Researcher: The target is a Staphylococcus HNH endonuclease: MTMQKFTDIQKERIINIIESKTTNKGICNCDNPNMRVLDGQYYLPLLSATYGNEPITLINVLCENCGRLRTYSKDFFESN

The starting nanobody, numbered sequentially like the target, is: EVQLVESGGGLVQPGGSLRLSCAASGVTGDISSVGWFRQAPGKGREFVATHSTFEGTERTNYADSVKGRFTISRDNAGNSVYLQMNSLRAEDTAVYYCLFGIVSRRGGVRHYYYWGQGTQVTVSS

Predicted complex (target, then binder):
């Protein structure tokens, strides 16, 4: 199983999309935000057997200044 | 160290115009985005306008409350951003802050964000 690894260009594209689609630009409230798109495979599991489905695939953006993690659906970036 | 200085604020009558400037110094990476936010007394910081560049493509966004009245622009040869504010209203009264987003690629891609100290805009008859 291969861990999700983004190229530098993909990471910049991800941040550019967040900045274009959100009014807060995806920026944490700390004084000196330092944002980085994380590599890796991240999932939000669905716990309902009635609505059981594949887990939601996630992209995580970390502020290395304050540790806040912002999470987005990966599908959001595939439709843009 | 990146430093941002806003200027151009002041007192103006309703219907008037102001042009805000923000100059950056100490920038060593690529400026990927610039923007303006504002904060009225006792309220949260509110998005006003942004301009961003990715792979030669430019995107400009405005808050609905300022669309058609405010224009963001950038000096591509320098580290300055501007906000032309026309048809000013009392509700535009706030401290205006510029924002610079800078991309560094050393040791992986990181996006640093810097805020200016703010410039007061007051719209009052």
């Amino acid at each position: 199983m291969t861990m999700q690894k983004f190229t530098d260009i993909q990471k910049e594209r991800i941040i550019n999309i967040i900045e274009s689609k959100t009014t807060n630009k995806g920026i944490c409230n700390c004084d000196n935000p330092n944002m980085r798109v994380l590599d890796g495979q991240y999932y939000l599991p669905l716990l309902s057997a009635t609505y059981g489905n594949e887990p939601i695939t996630l992209i995580n953006v970390l502020c290395e200044n304050c540790g806040r993690l912002r999470t987005y659906s990966k599908d959001f970036f595939e439709s843009n | 160290e990146v430093q941002l200085v806003e200027s151009g604020g002041g007192l103006v009558q309703p219907g008037g115009s102001l042009r805000l400037s923000c100059a950056a110094s100490g920038v060593t990476g690529d400026i990927s985005s610039v923007g303006w936010f504002r904060q009225a007394p006792g309220k949260g910081r509110e998005f006003v306008a942004t301009h961003s560049t990715f792979e030669g493509t430019e995107r400009t966004n405005y808050a609905d409350s300022v669309k058609g009245r405010f224009t963001i622009s950038r000096d591509n040869a320098g580290n300055s951003v501007y906000l032309q504010m026309n048809s000013l209203r009392a509700e535009d009264t706030a401290v205006y802050y510029c924002l610079f987003g800078i991309v560094s690629r050393r040791g992986g891609v990181r996006h640093y964000y810097y805020w200016g100290q703010g410039t007061q805009v007051t719209v009052s008859s």

Modeller: Every structure and binding outcome here is computed, not measured.

Researcher: The first step replaces binder F with K at position 54 and R with Y at 105. F54, in CDR2, rests against target E12, R13 and N16; R105, in CDR3, forms a salt bridge with E12. Does this tend to improve or spoil binding?

Modeller: It is predicted to spoil it badly, leaving no reliable pose. Losing either the aromatic packing or the charge pair could explain that.

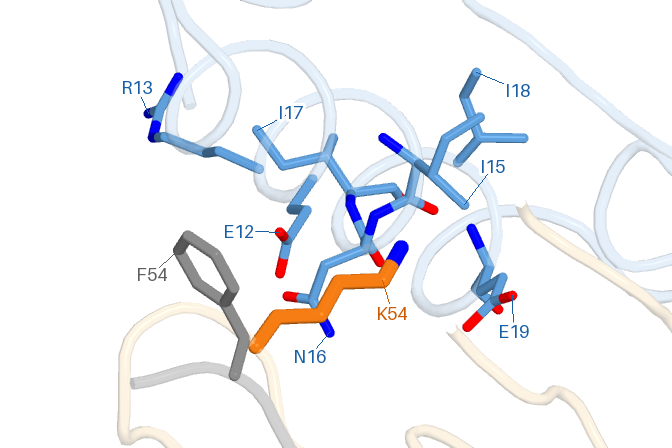
F54K is overlaid on the earlier pose near target E12, R13 and N16, with old side chains gray, new ones orange and target residues blue. Dashes in these pictures mark polar contacts in a single prediction; the discussion ignores those that don't recur across predictions.

Researcher: Next, in CDR3, Y to F at 112 and Y to E at 113. Y112 touches target N34. Y113 hydrogen-bonds to target E19 and the P33 backbone, and lies against I27 and M35. Will the target be bound less tightly?

Modeller: Yes, far less tightly in the prediction, with no dependable placement. Glutamate may suit neither the hydrophobic neighbours nor acidic E19.

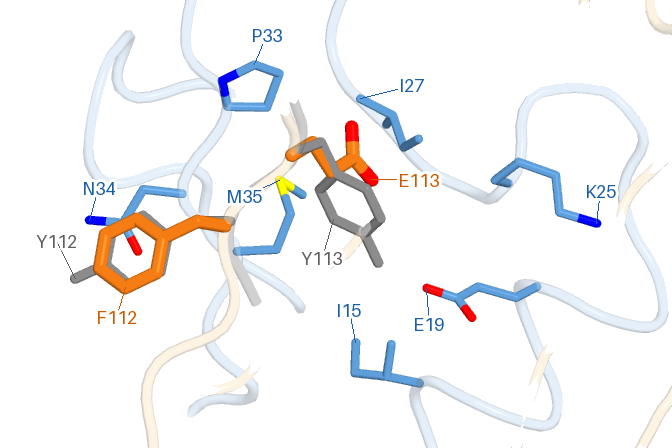
Y113E and Y112F are overlaid on the earlier pose near target E19, I27 and N34.

Researcher: Could T to H at 53, L to I at 99 and H to W at 111 boost binding? T53 grazes target N16, and L99 touches I27. H111 meets target E12 and I15 and makes a backbone hydrogen bond with M35.

Modeller: No, predicted binding falls sharply and the pose becomes uncertain. Tryptophan might crowd that backbone pairing, though it isn't tested alone.

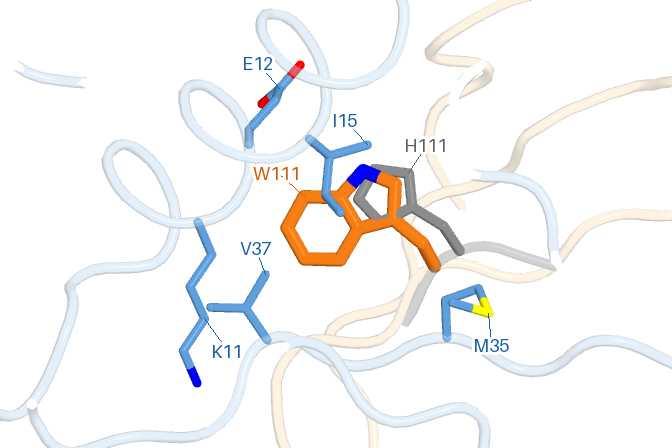
H111W appears with target E12, I15 and M35.

Researcher: Do V to I at 109 and Y to F at 113 leave affinity intact? V109 sits against target D8 and K11, and Y113 bonds to E19.

Modeller: No, predicted affinity drops steeply, without a trustworthy pose. Phenylalanine lacks the hydroxyl for that bond, a plausible cause.

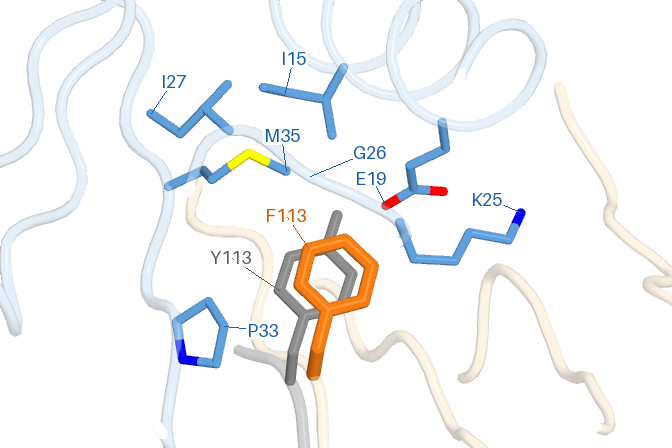
Y113F appears with target E19, I27 and M35.

Researcher: Is S to N at 52 with V to I at 103 worth pursuing? S52 skims target N16 and E19; V103 contacts E12.

Modeller: Not for binding, which is predicted to be about unchanged. N52 stays peripheral, I103 still meets E12, and a new salt bridge from binder E55 to target R13 brings no evident benefit. The start remains the running best.

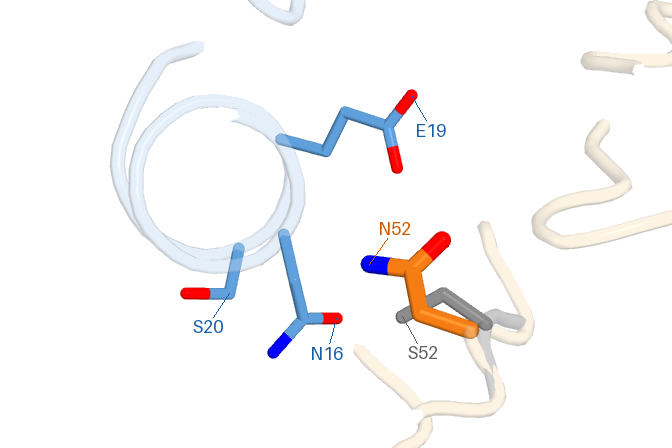
S52N appears with target N16, E19 and S20.

Researcher: What about S to A at 32 and V to A at 34, in CDR1, with G to N at 101, in CDR3? None holds a steady target contact. Do they improve or spoil binding?

Modeller: They are predicted to improve it, giving a new running best. N101 hydrogen-bonds to target E19, plausibly helping, while neither alanine makes steady contact. Binder F37 reaches target N24, although L99 leaves I27 and H111 leaves E12.

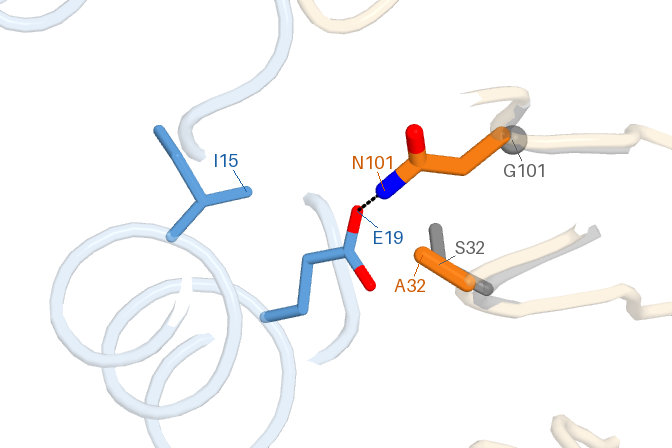
G101N and S32A appear with target I15 and E19.

Researcher: Will the target be held less tightly after Y to T at 112 and Y to N at 113? The tyrosines cover target N34 and the E19, I27, P33 and M35 patch.

Modeller: Yes, much less tightly by prediction, with no credible pose. The smaller side chains probably cannot cover that surface.

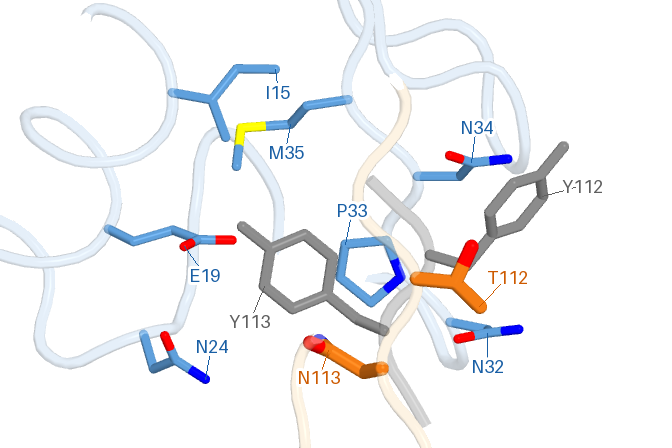
Y113N and Y112T appear with target E19, P33, N34 and M35.

Researcher: Could T to D at 50 and V to P at 109 strengthen binding? T50, in CDR2, now only brushes target N24; V109 touches D8 and K11.

Modeller: No, computed binding is far weaker. With no settled pose, the contacts offer no explanation.

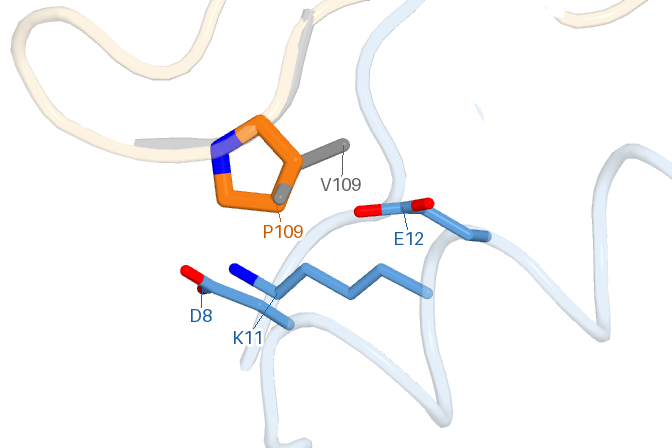
V109P is overlaid on the earlier pose near target D8, K11 and E12.

Researcher: Does T to D at 50, paired instead with R to A at 106, preserve affinity? T50 brushes target N24, and R106 has no steady partner.

Modeller: Predicted affinity actually increases, making this the running best. D50 forms a salt bridge with target K25, which may outweigh its closeness to acidic E19. Binder F37 shifts onto K25 too. A106 has no lasting contact, but could contribute indirectly.

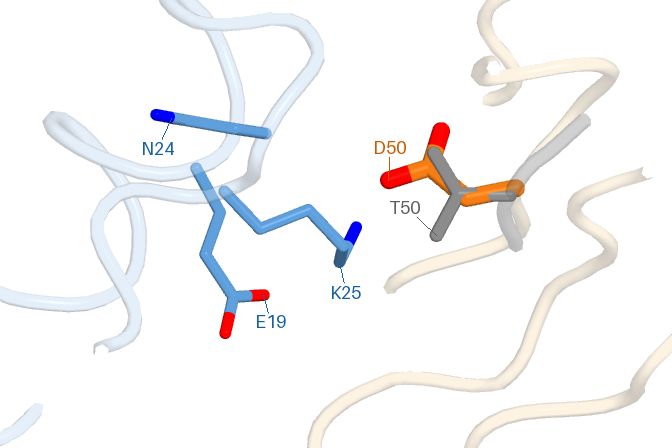
T50D appears with target E19, N24 and K25.

Researcher: Is S to L at 52 with V to P at 109 worthwhile? S52 grazes target N16; V109 meets D8 and K11.

Modeller: Not for binding; the prediction stays about level, so neither is kept. L52 lies against target E19 and S20, and P109 adds E12. Both D50 and P109 are accommodated here, so their earlier setback apparently depends on context.

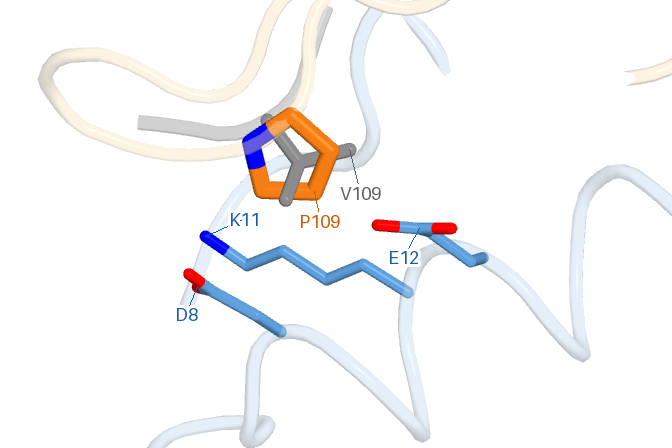
V109P appears with target D8, K11 and E12.

Researcher: Do S to E at 52, F to M at 54 and Y to H at 112 help or harm binding? The old residues respectively graze target N16, cover E12, R13 and N16, and touch N34.

Modeller: They are predicted to harm it greatly, and the pose is unresolved. Glutamate might repel target E19, or the original rings may be needed.

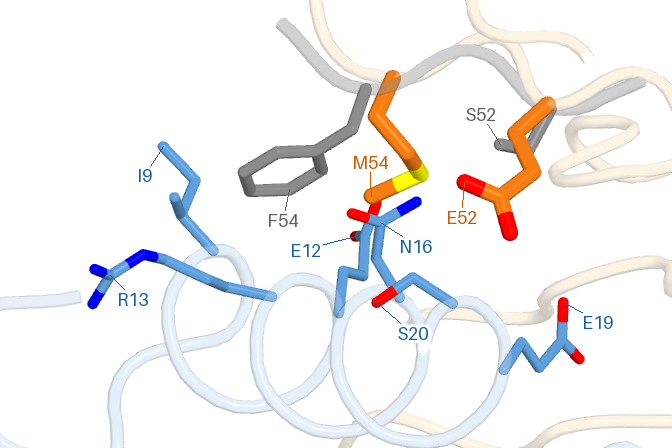
F54M and S52E are overlaid on the earlier pose near target E12, R13, N16 and E19.

Researcher: Will binding loosen after S to R at 33, N to D at 101 and V to I at 109? S33 and N101 both hydrogen-bond to target E19; V109 contacts D8 and K11.

Modeller: Yes, it is predicted to loosen greatly. R33 gains a salt bridge with target E19 but approaches positive K25, while D101 puts negative charge beside E19. I109 adds contact with E12. The two repulsions probably outweigh the gains.

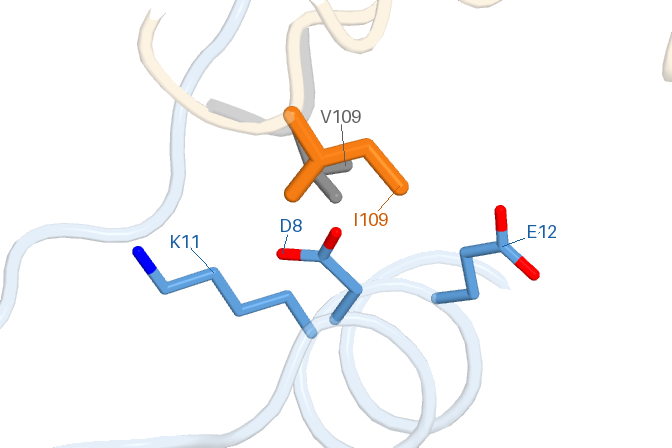
V109I appears with target D8, K11 and E12.

Researcher: Could E to S at 58 and R to N at 110 boost binding? E58, in CDR2, has no steady contact. R110 forms a salt bridge with target E64 but sits near positive R36.

Modeller: Yes, predicted binding improves, and this becomes the running best. N110 hydrogen-bonds to target N34, R36 and E64, and binder G107's backbone bonds to R36. A neutral amide seems to suit these mixed charges, though S58, still without steady contact, may share the credit.

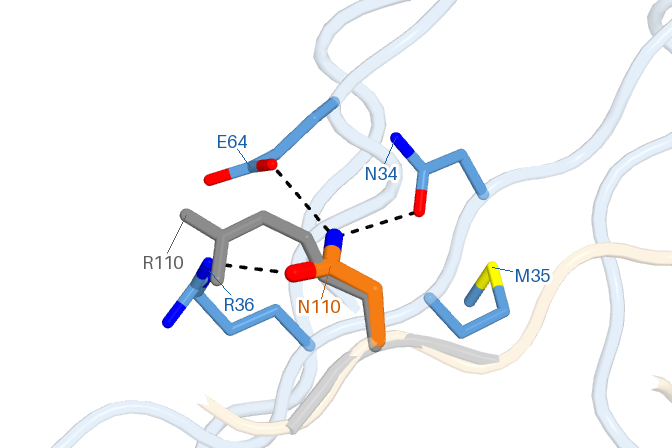
R110N appears with target N34, R36 and E64.

Researcher: Does affinity survive R to F at 105 and G to A at 108? R105 pairs with target E12; G108 skims R36.

Modeller: No, predicted affinity drops. F105 lies against target D8 and E12, and A108 still skims R36. The salt bridge, V103's contact with E12, and the bonds from G107 and N110 to R36 all disappear, which likely explains it.

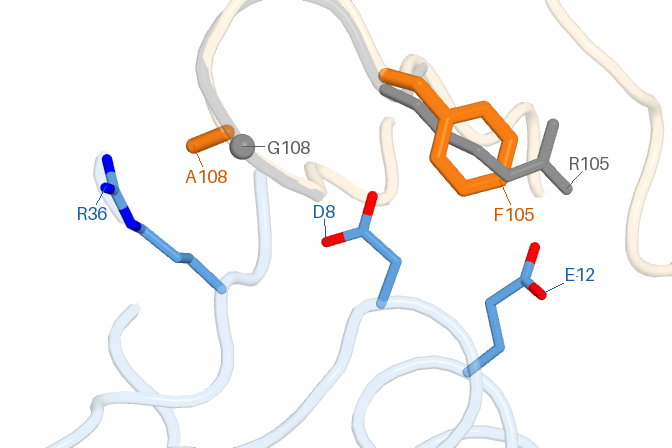
R105F and G108A appear with target D8, E12 and R36.

Researcher: Are F to Y at 54, N to R at 110 and H to F at 111 worth pursuing? F54 covers target E12, R13 and N16; N110 bonds to N34, R36 and E64; H111 meets I15 and M35.

Modeller: No, predicted binding is worse. F111 adds target K11 and E12, but Y54 retains only N16, and R110 again faces R36 while pairing with E64. Binder R59's bond to N16 and G107's to R36 vanish. Extra packing apparently cannot compensate.

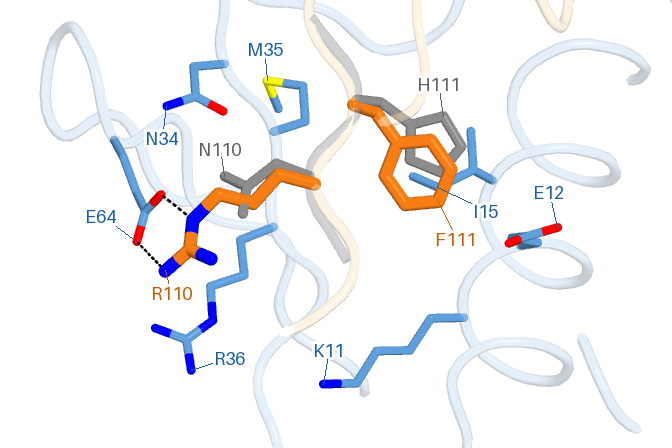
H111F and N110R appear with target K11, I15, R36 and E64.

Researcher: Does F to Y at 54 with H to N at 111 improve or spoil binding? F54 covers target E12, R13 and N16; H111 touches I15 and pairs with the M35 backbone.

Modeller: It is predicted to spoil it severely, with no convincing pose. Y54 allows a pose in the previous step, so losing the ring at 111 may matter.

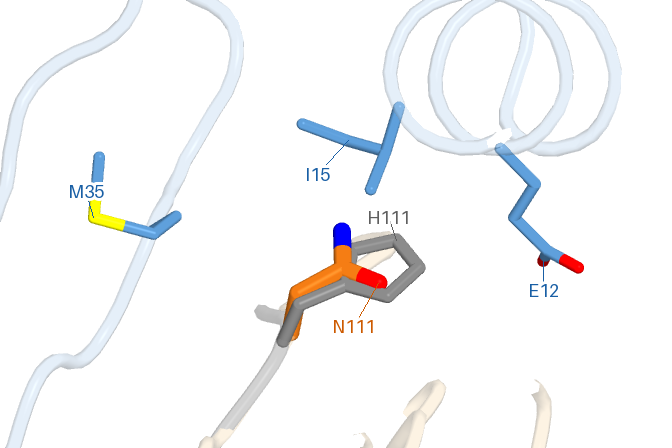
H111N is overlaid on the earlier pose near target E12, I15 and M35.

Researcher: Which design is best overall?

Modeller: The one carrying S32A, V34A, T50D, E58S, G101N, R106A and R110N. It has a confident modelled interface and far better predicted binding than the start: EVQLVESGGGLVQPGGSLRLSCAASGVTGDIASAGWFRQAPGKGREFVADHSTFEGTSRTNYADSVKGRFTISRDNAGNSVYLQMNSLRAEDTAVYYCLFNIVSRAGGVNHYYYWGQGTQVTVSS

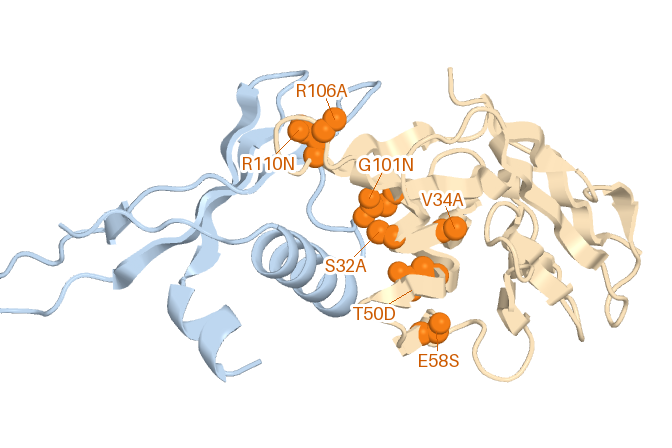
The final complex shows the target in pale blue, the binder in pale orange and changed side chains as orange spheres.

Researcher: What does this target want from a binder?

Modeller: The predictions favor keeping binder H111, Y112 and Y113 along target P33 to M35, with F54 and positive R105 against the helix bearing E12. They favor neutral hydrogen-bonding side chains at binder 33, 101 and 113 around target E19, an acid at 50 for target K25, and an amide at 110 between target R36 and E64. Binder positions 52, 103 and 109 tolerate some variation, depending on context. The predictions discourage replacing the interface rings or adding like charges near E19, K25 or R36 without compensation. Since replacements come in groups, each preference remains an inference.